User: The target is a DUF1330 domain-containing protein from Burkholderiaceae: MSAYVVAEVEVKDRAAYESYLPIAAEALKIYGGKFIARGGVAEALEGEPAKPRVVIIEFASAEQARRWHSSPEYAPGLKMRQAAADARLLLVDGL

The starting antibody Fv, numbered sequentially along each chain, is: VH: QVKLVQSGAEVKKPGASVKVSCKASGYTFKLYNIAWVRQAPGQGLEWIGEIDPEDLETNYAQKFQGRATMTADTSTSTVYMELSSLRSEDTAVYYCARSTTLDGVMTVWGQGTTVTVSS VL: DIQMTQSPSSLSASVGDRVTITCQASQDLRYALNWYQQKPGKAPKLLIYYRNRLYSGVPSRFSGSGSGTDYTFTISSLQPEDIATYYCQQDYSKPLTFGGGTKVEIK

Co-folded model of the target and the binder:
């Protein structure tokens, strides 16, 4: 069953964040991650939103999502993103 | 060096179409959106729409829906914006600008293309 | 569509003056508000994004503040090279929309 990484992002250093994007994209391609939501500001229907931008990435399974996140291909991107942005990443099982 | 270079000035008659190009260099073309923004003489900035070169998805302001068409050629790293059924009020400088798929912050801009629509 | 009302439409100030420009949105932007500088005959240039974050290479005399529907752009000490038109732009939702612009001149 599919699994989803829900990433909430606030960019702190725009130029550094944009430098991270190619590394992130390559790692996602290798591990089969596909964007299914991005752009715009996430609207809070109830409660306070955590971060202004939300991205949802679909993987074939939760295990594949974990492999991506802990992968050597993503590791340098992870450090760059953490330096350039505040983010929270949640892994959610699909149906 | 990240750069966006646009095609040259155009003079058109009402009812014609115009196609403006925007050639990207210095970055991975498919990873960033290209937006189009125009500016009529003495007026402010107006967002026309954007294209994601990865999947060719487009988003147009309602005012331009049905008249504007954006396409991308990944082999030449070039985005095109075509505006049909031109009127005199379409006279403007047309800019392309790079943003990310995360938000609408436009960090790199082309030099602009002047389109003049006159009888 | 989110309407952006920018004021004033123009201003004149002396070198060294503090300049303030305001931008009002028709709905809450949740800080998704950017500021651009445009000099005559040139493309716009990003100065500030996400309400108050300075873009790389932008002098610290430029700043932004505000929340909800009301945002402010400030030049703490106007310099001759700051003669330009300034635009706010929301990126809360598409279509992206700009304020009408503020032309800043030196007295």

Advisor: All structures and binding effects discussed here are computed, and none is measured.

User: The first round is light Tyr55Ile, where the tyrosine rests against target Arg14. What happens?

Advisor: Predicted binding is about the same, so the starting design remains the reference. Isoleucine still touches Arg14, which may suffice, although heavy Thr100 loses its hydrogen bond to that residue.

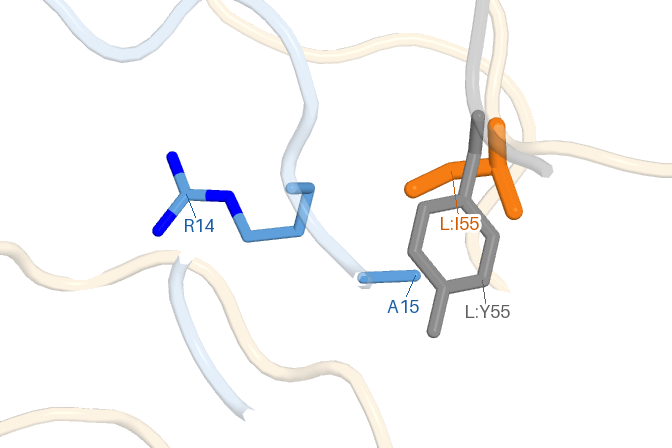
Light Tyr55Ile, with the old side chain gray, the new one orange, and target Arg14 and Ala15 blue. Here and below, any dashes link polar atoms that lie close in one sampled model; the text counts only contacts that most of the models share.

User: What about heavy Leu102Pro with light Tyr55Phe? The leucine touches target Val9, Tyr17 and Arg53, and the tyrosine target Arg14.

Advisor: The pair is predicted to bind far worse and is dropped. No reliable pose emerges. Proline may distort CDR-H3, but its effect isn't isolated.

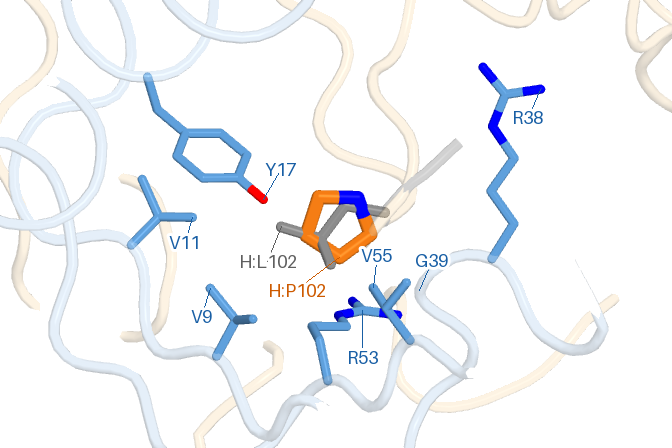
Heavy Leu102Pro near target Val9, Tyr17 and Arg53.

User: Light Arg53, in CDR-L2, salt-bridges target Glu10, hydrogen-bonds to the Val11 backbone and lies against Lys12. How does Arg53Tyr fare?

Advisor: It is predicted to bind more tightly and becomes the reference. Tyrosine hydrogen-bonds to target Glu10 and touches both it and Lys12, plausibly relieving repulsion between two positive charges.

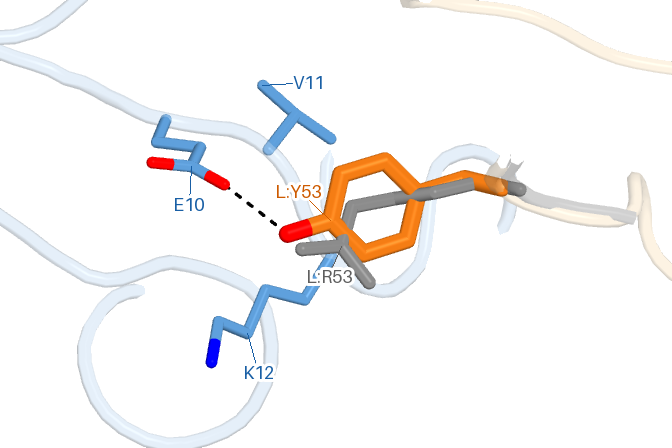
Light Arg53Tyr beside target Glu10, Val11 and Lys12.

User: Suppose light Tyr53Arg reverses that, alongside heavy Tyr32Phe. Heavy Tyr32 touches target Leu21 and hydrogen-bonds to the Glu18 backbone.

Advisor: Predicted binding hardly moves, and the reference stands. Phenylalanine contacts target Glu18 and Leu21, while arginine again bridges to Glu10 close to Lys12. The edits may offset each other.

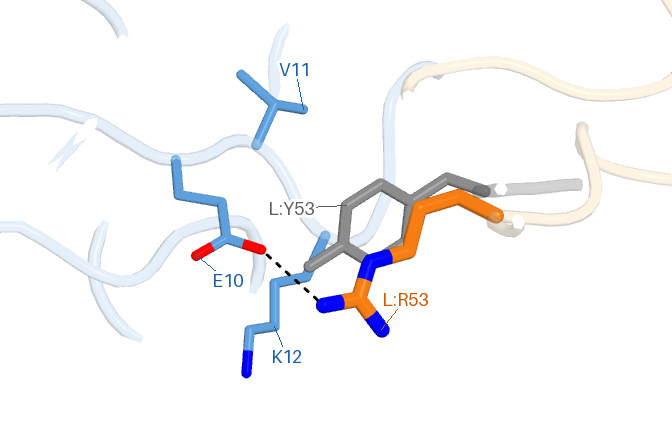
Light Tyr53Arg with target Glu10, Val11 and Lys12.

User: And heavy Asp103Leu? This CDR-H3 aspartate salt-bridges target Arg14 and touches target Arg53.

Advisor: That is a large predicted loss, so the aspartate stays. The variant has no dependable pose, but a site between two arginines probably needs negative charge.

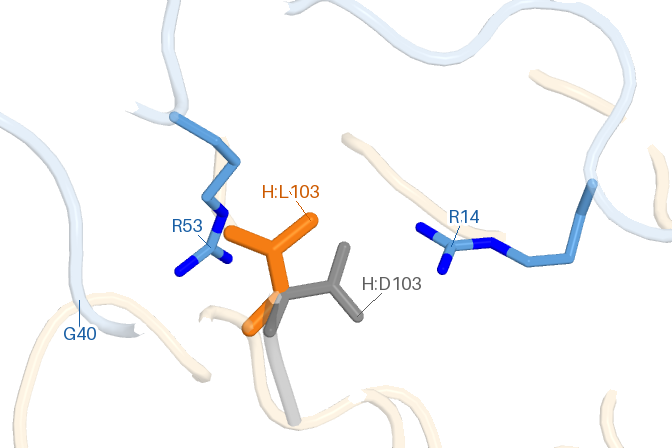
Heavy Asp103Leu laid onto the earlier design's pose, near target Arg14 and Arg53.

User: Next come heavy Leu31Ile, Arg98Thr and Thr101Lys. Leu31 touches target Pro22 and Ala25, Arg98 salt-bridges target Glu18, and Thr101 hydrogen-bonds to target Arg38 and, backbone to backbone, Gly39.

Advisor: The combination is predicted to bind better and becomes the reference. Ile31 touches target Leu21 and Pro22, Thr98 has no stable contact, and Lys101 lies against target Arg38 despite their like charges. Heavy Tyr32 now bonds to the side chain of target Glu18 instead of its backbone. These contacts don't readily explain the gain.

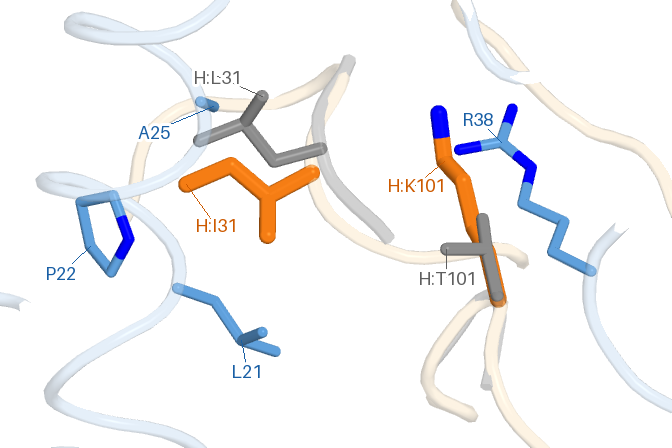
Heavy Leu31Ile and Thr101Lys with target Leu21, Pro22, Ala25 and Arg38.

User: What of light Arg30Leu with light Tyr53Thr? Arg30 touches target Val41 and bonds to the Ala42 backbone, while Tyr53 engages target Glu10 and Lys12.

Advisor: This variant is predicted to bind more weakly and is set aside. Leucine keeps only the Val41 contact, and threonine merely grazes Lys12. Light Tyr49 also loses a bond to the target Asp13 backbone, so missing hydrogen bonds may be responsible.

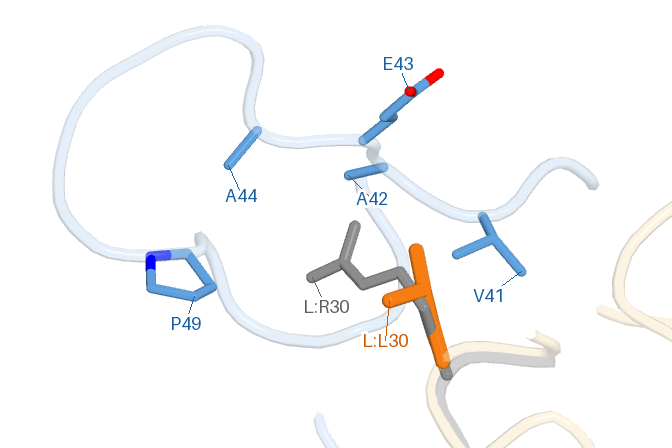
Light Arg30Leu near target Val41 and Ala42.

User: How about heavy Ile31Leu with light Tyr50Phe and Pro95Ser? Ile31 touches target Leu21 and Pro22, Tyr50 touches target Glu10 and Pro52, and Pro95 has no lasting contact.

Advisor: A predicted gain makes this the reference. Leu31 keeps Pro22, Phe50 keeps both partners, and Ser95 stays unengaged. Light Lys94 newly reaches target Gly39 and the Arg38 backbone, perhaps because serine loosens CDR-L3, though no single edit can be credited.

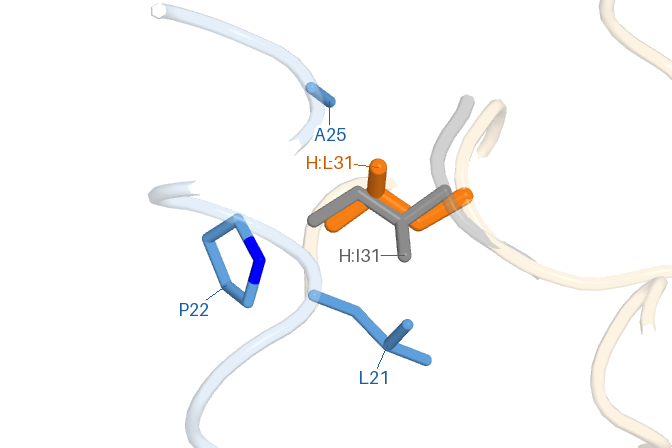
Heavy Ile31Leu beside target Leu21, Pro22 and Ala25.

User: Now take heavy Tyr32Phe and Thr98Arg. The tyrosine hydrogen-bonds to target Glu18, and the threonine has no regular partner.

Advisor: Together they are predicted to bind more tightly, and both carry forward. Arg98 restores the Glu18 salt bridge, Phe32 lies against target Glu18 and Leu21, and heavy Leu31 regains target Ala25. Charge pairing beside nonpolar contact seems to suit this helix.

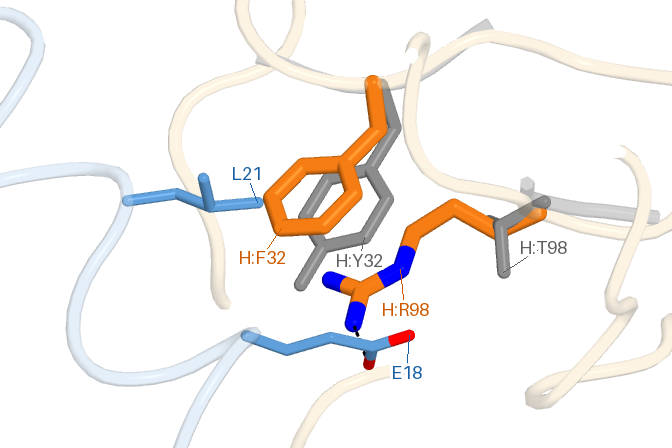
Heavy Tyr32Phe and Thr98Arg with target Glu18 and Leu21.

User: What do light Tyr49Asn and Tyr92Leu do? Framework Tyr49 touches target Val11 and Arg14 and bonds to the backbone from Lys12 to Arg14. Tyr92 touches target Val41, sharing a backbone hydrogen bond.

Advisor: The design is predicted to bind better, giving a new reference. Asn49 hydrogen-bonds to Arg14, and Leu92 rests on Val41. Light Tyr53 gains target Val11, while light Arg30 shifts from target Val41 and Pro49 to Pro52. With backbone bonds gone, along with heavy Glu54's salt bridge to target Arg38, the reason is unclear.

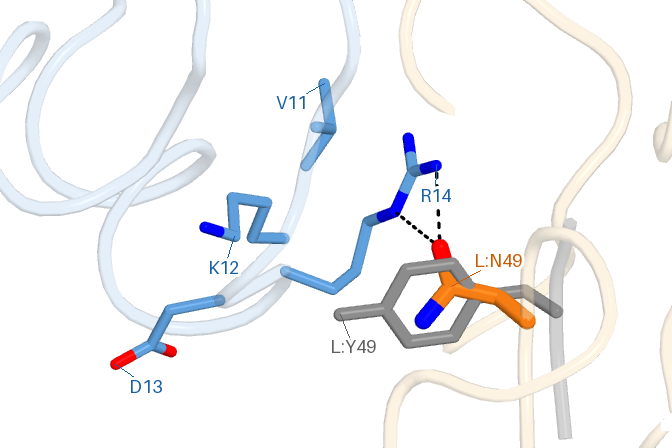
Light Tyr49Asn beside target Val11, Lys12, Asp13 and Arg14.

User: Consider heavy Lys101Gln with light Phe50Tyr and Tyr53Phe. Lys101 adjoins target Arg38, Phe50 touches target Glu10 and Pro52, and Tyr53 bonds to Glu10 while contacting Val11 and Lys12.

Advisor: The predicted loss is large, and none is kept. Gln101 hydrogen-bonds to Arg38 and both rings stay in contact, but Phe53 cannot bond to Glu10. Heavy Leu102 also loses target Val9. The missing hydroxyl is one possible cause.

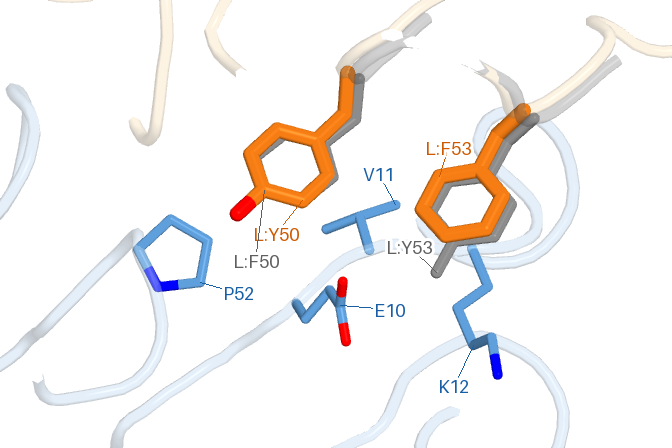
Light Tyr53Phe and Phe50Tyr with target Glu10, Val11, Lys12 and Pro52.

User: And heavy Leu102Phe with light Leu92Tyr? Leu102 sits against target Val9, Tyr17 and Arg53, and Leu92 against target Val41.

Advisor: They are predicted to bind worse, so the reference holds. Phe102 trades Tyr17 for target Val11, Gly39 and Val55, Tyr92 keeps Val41, and light Asn49 loses its bond to target Arg14. The added bulk may unsettle neighbouring contacts.

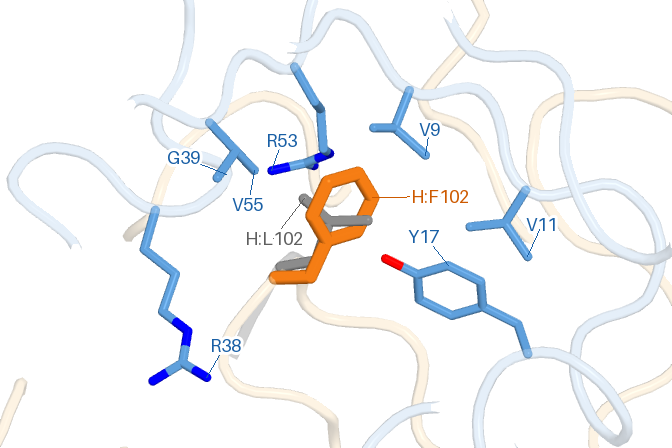
Heavy Leu102Phe among target Val9, Val11, Tyr17, Arg53 and Val55.

User: What about light Leu92Asp alone, at that contact with target Val41?

Advisor: It is predicted to bind more weakly, so leucine remains. Aspartate only brushes Val41, and light Arg30 loses target Ala50 and Pro52, although heavy Glu54 regains its salt bridge. A short, charged side chain probably suits valine poorly.

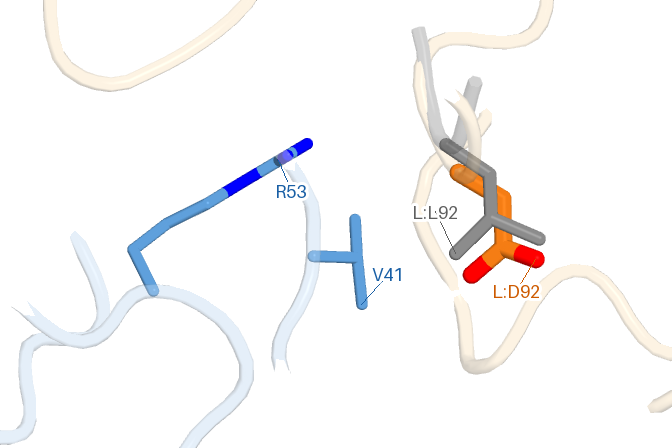
Light Leu92Asp near target Val41 and Arg53.

User: Heavy Arg98 salt-bridges target Glu18, and light Tyr53 hydrogen-bonds to target Glu10. How does a round with Arg98Ile and Tyr53Phe go?

Advisor: The variant is predicted to bind far more weakly and is discarded. Its pose is too uncertain to read. Removing partners for both glutamates may be the cause, though an earlier gain came despite losing Arg98.

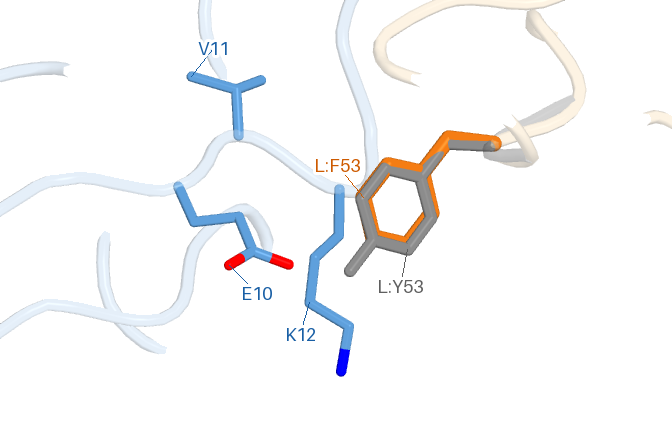
Light Tyr53Phe laid onto the earlier design's pose, beside target Glu10, Val11 and Lys12.

User: What about heavy Asp103Trp with light Asp91Tyr? The aspartates salt-bridge target Arg14 and Arg53, respectively.

Advisor: A large predicted loss leaves the reference unchanged. No trustworthy pose is available, but bulky neutral rings would remove both charge pairs and could crowd the site.

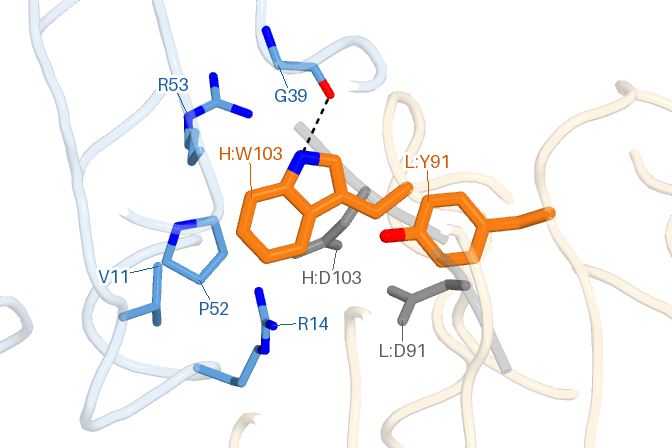
Heavy Asp103Trp and light Asp91Tyr near target Arg14 and Arg53.

User: Which design is best overall, and what does this target want?

Advisor: The best comes from round ten and is predicted to bind far better than the start: VH: QVKLVQSGAEVKKPGASVKVSCKASGYTFKLFNIAWVRQAPGQGLEWIGEIDPEDLETNYAQKFQGRATMTADTSTSTVYMELSSLRSEDTAVYYCARSTKLDGVMTVWGQGTTVTVSS VL: DIQMTQSPSSLSASVGDRVTITCQASQDLRYALNWYQQKPGKAPKLLINFRNYLYSGVPSRFSGSGSGTDYTFTISSLQPEDIATYYCQQDLSKSLTFGGGTKVEIK

It carries heavy Tyr32Phe and Thr101Lys, plus light Tyr49Asn, Tyr50Phe, Arg53Tyr, Tyr92Leu and Pro95Ser.

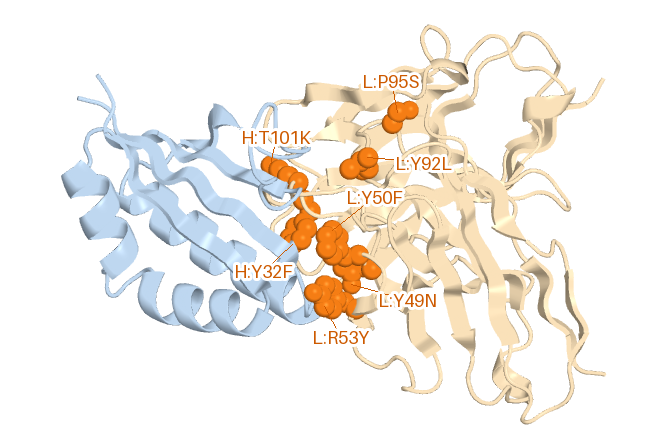
The final complex, with the target pale blue, the binder pale orange and side chains that differ from the start as orange spheres.

The predictions favor aspartates at heavy 103 and light 91, facing target Arg14 and Arg53, and tyrosine at light 53, bonding to target Glu10. They favor leucine at heavy 102 against target Val9 and Tyr17, and at light 92 against target Val41. Heavy Phe32 and Arg98 together suit target Glu18 and Leu21.

They disfavor leucine at heavy 103 and aspartate at light 92. Judging only from combined edits, they also argue against proline or phenylalanine at heavy 102, threonine or phenylalanine at light 53, and aromatic rings in place of the two aspartates.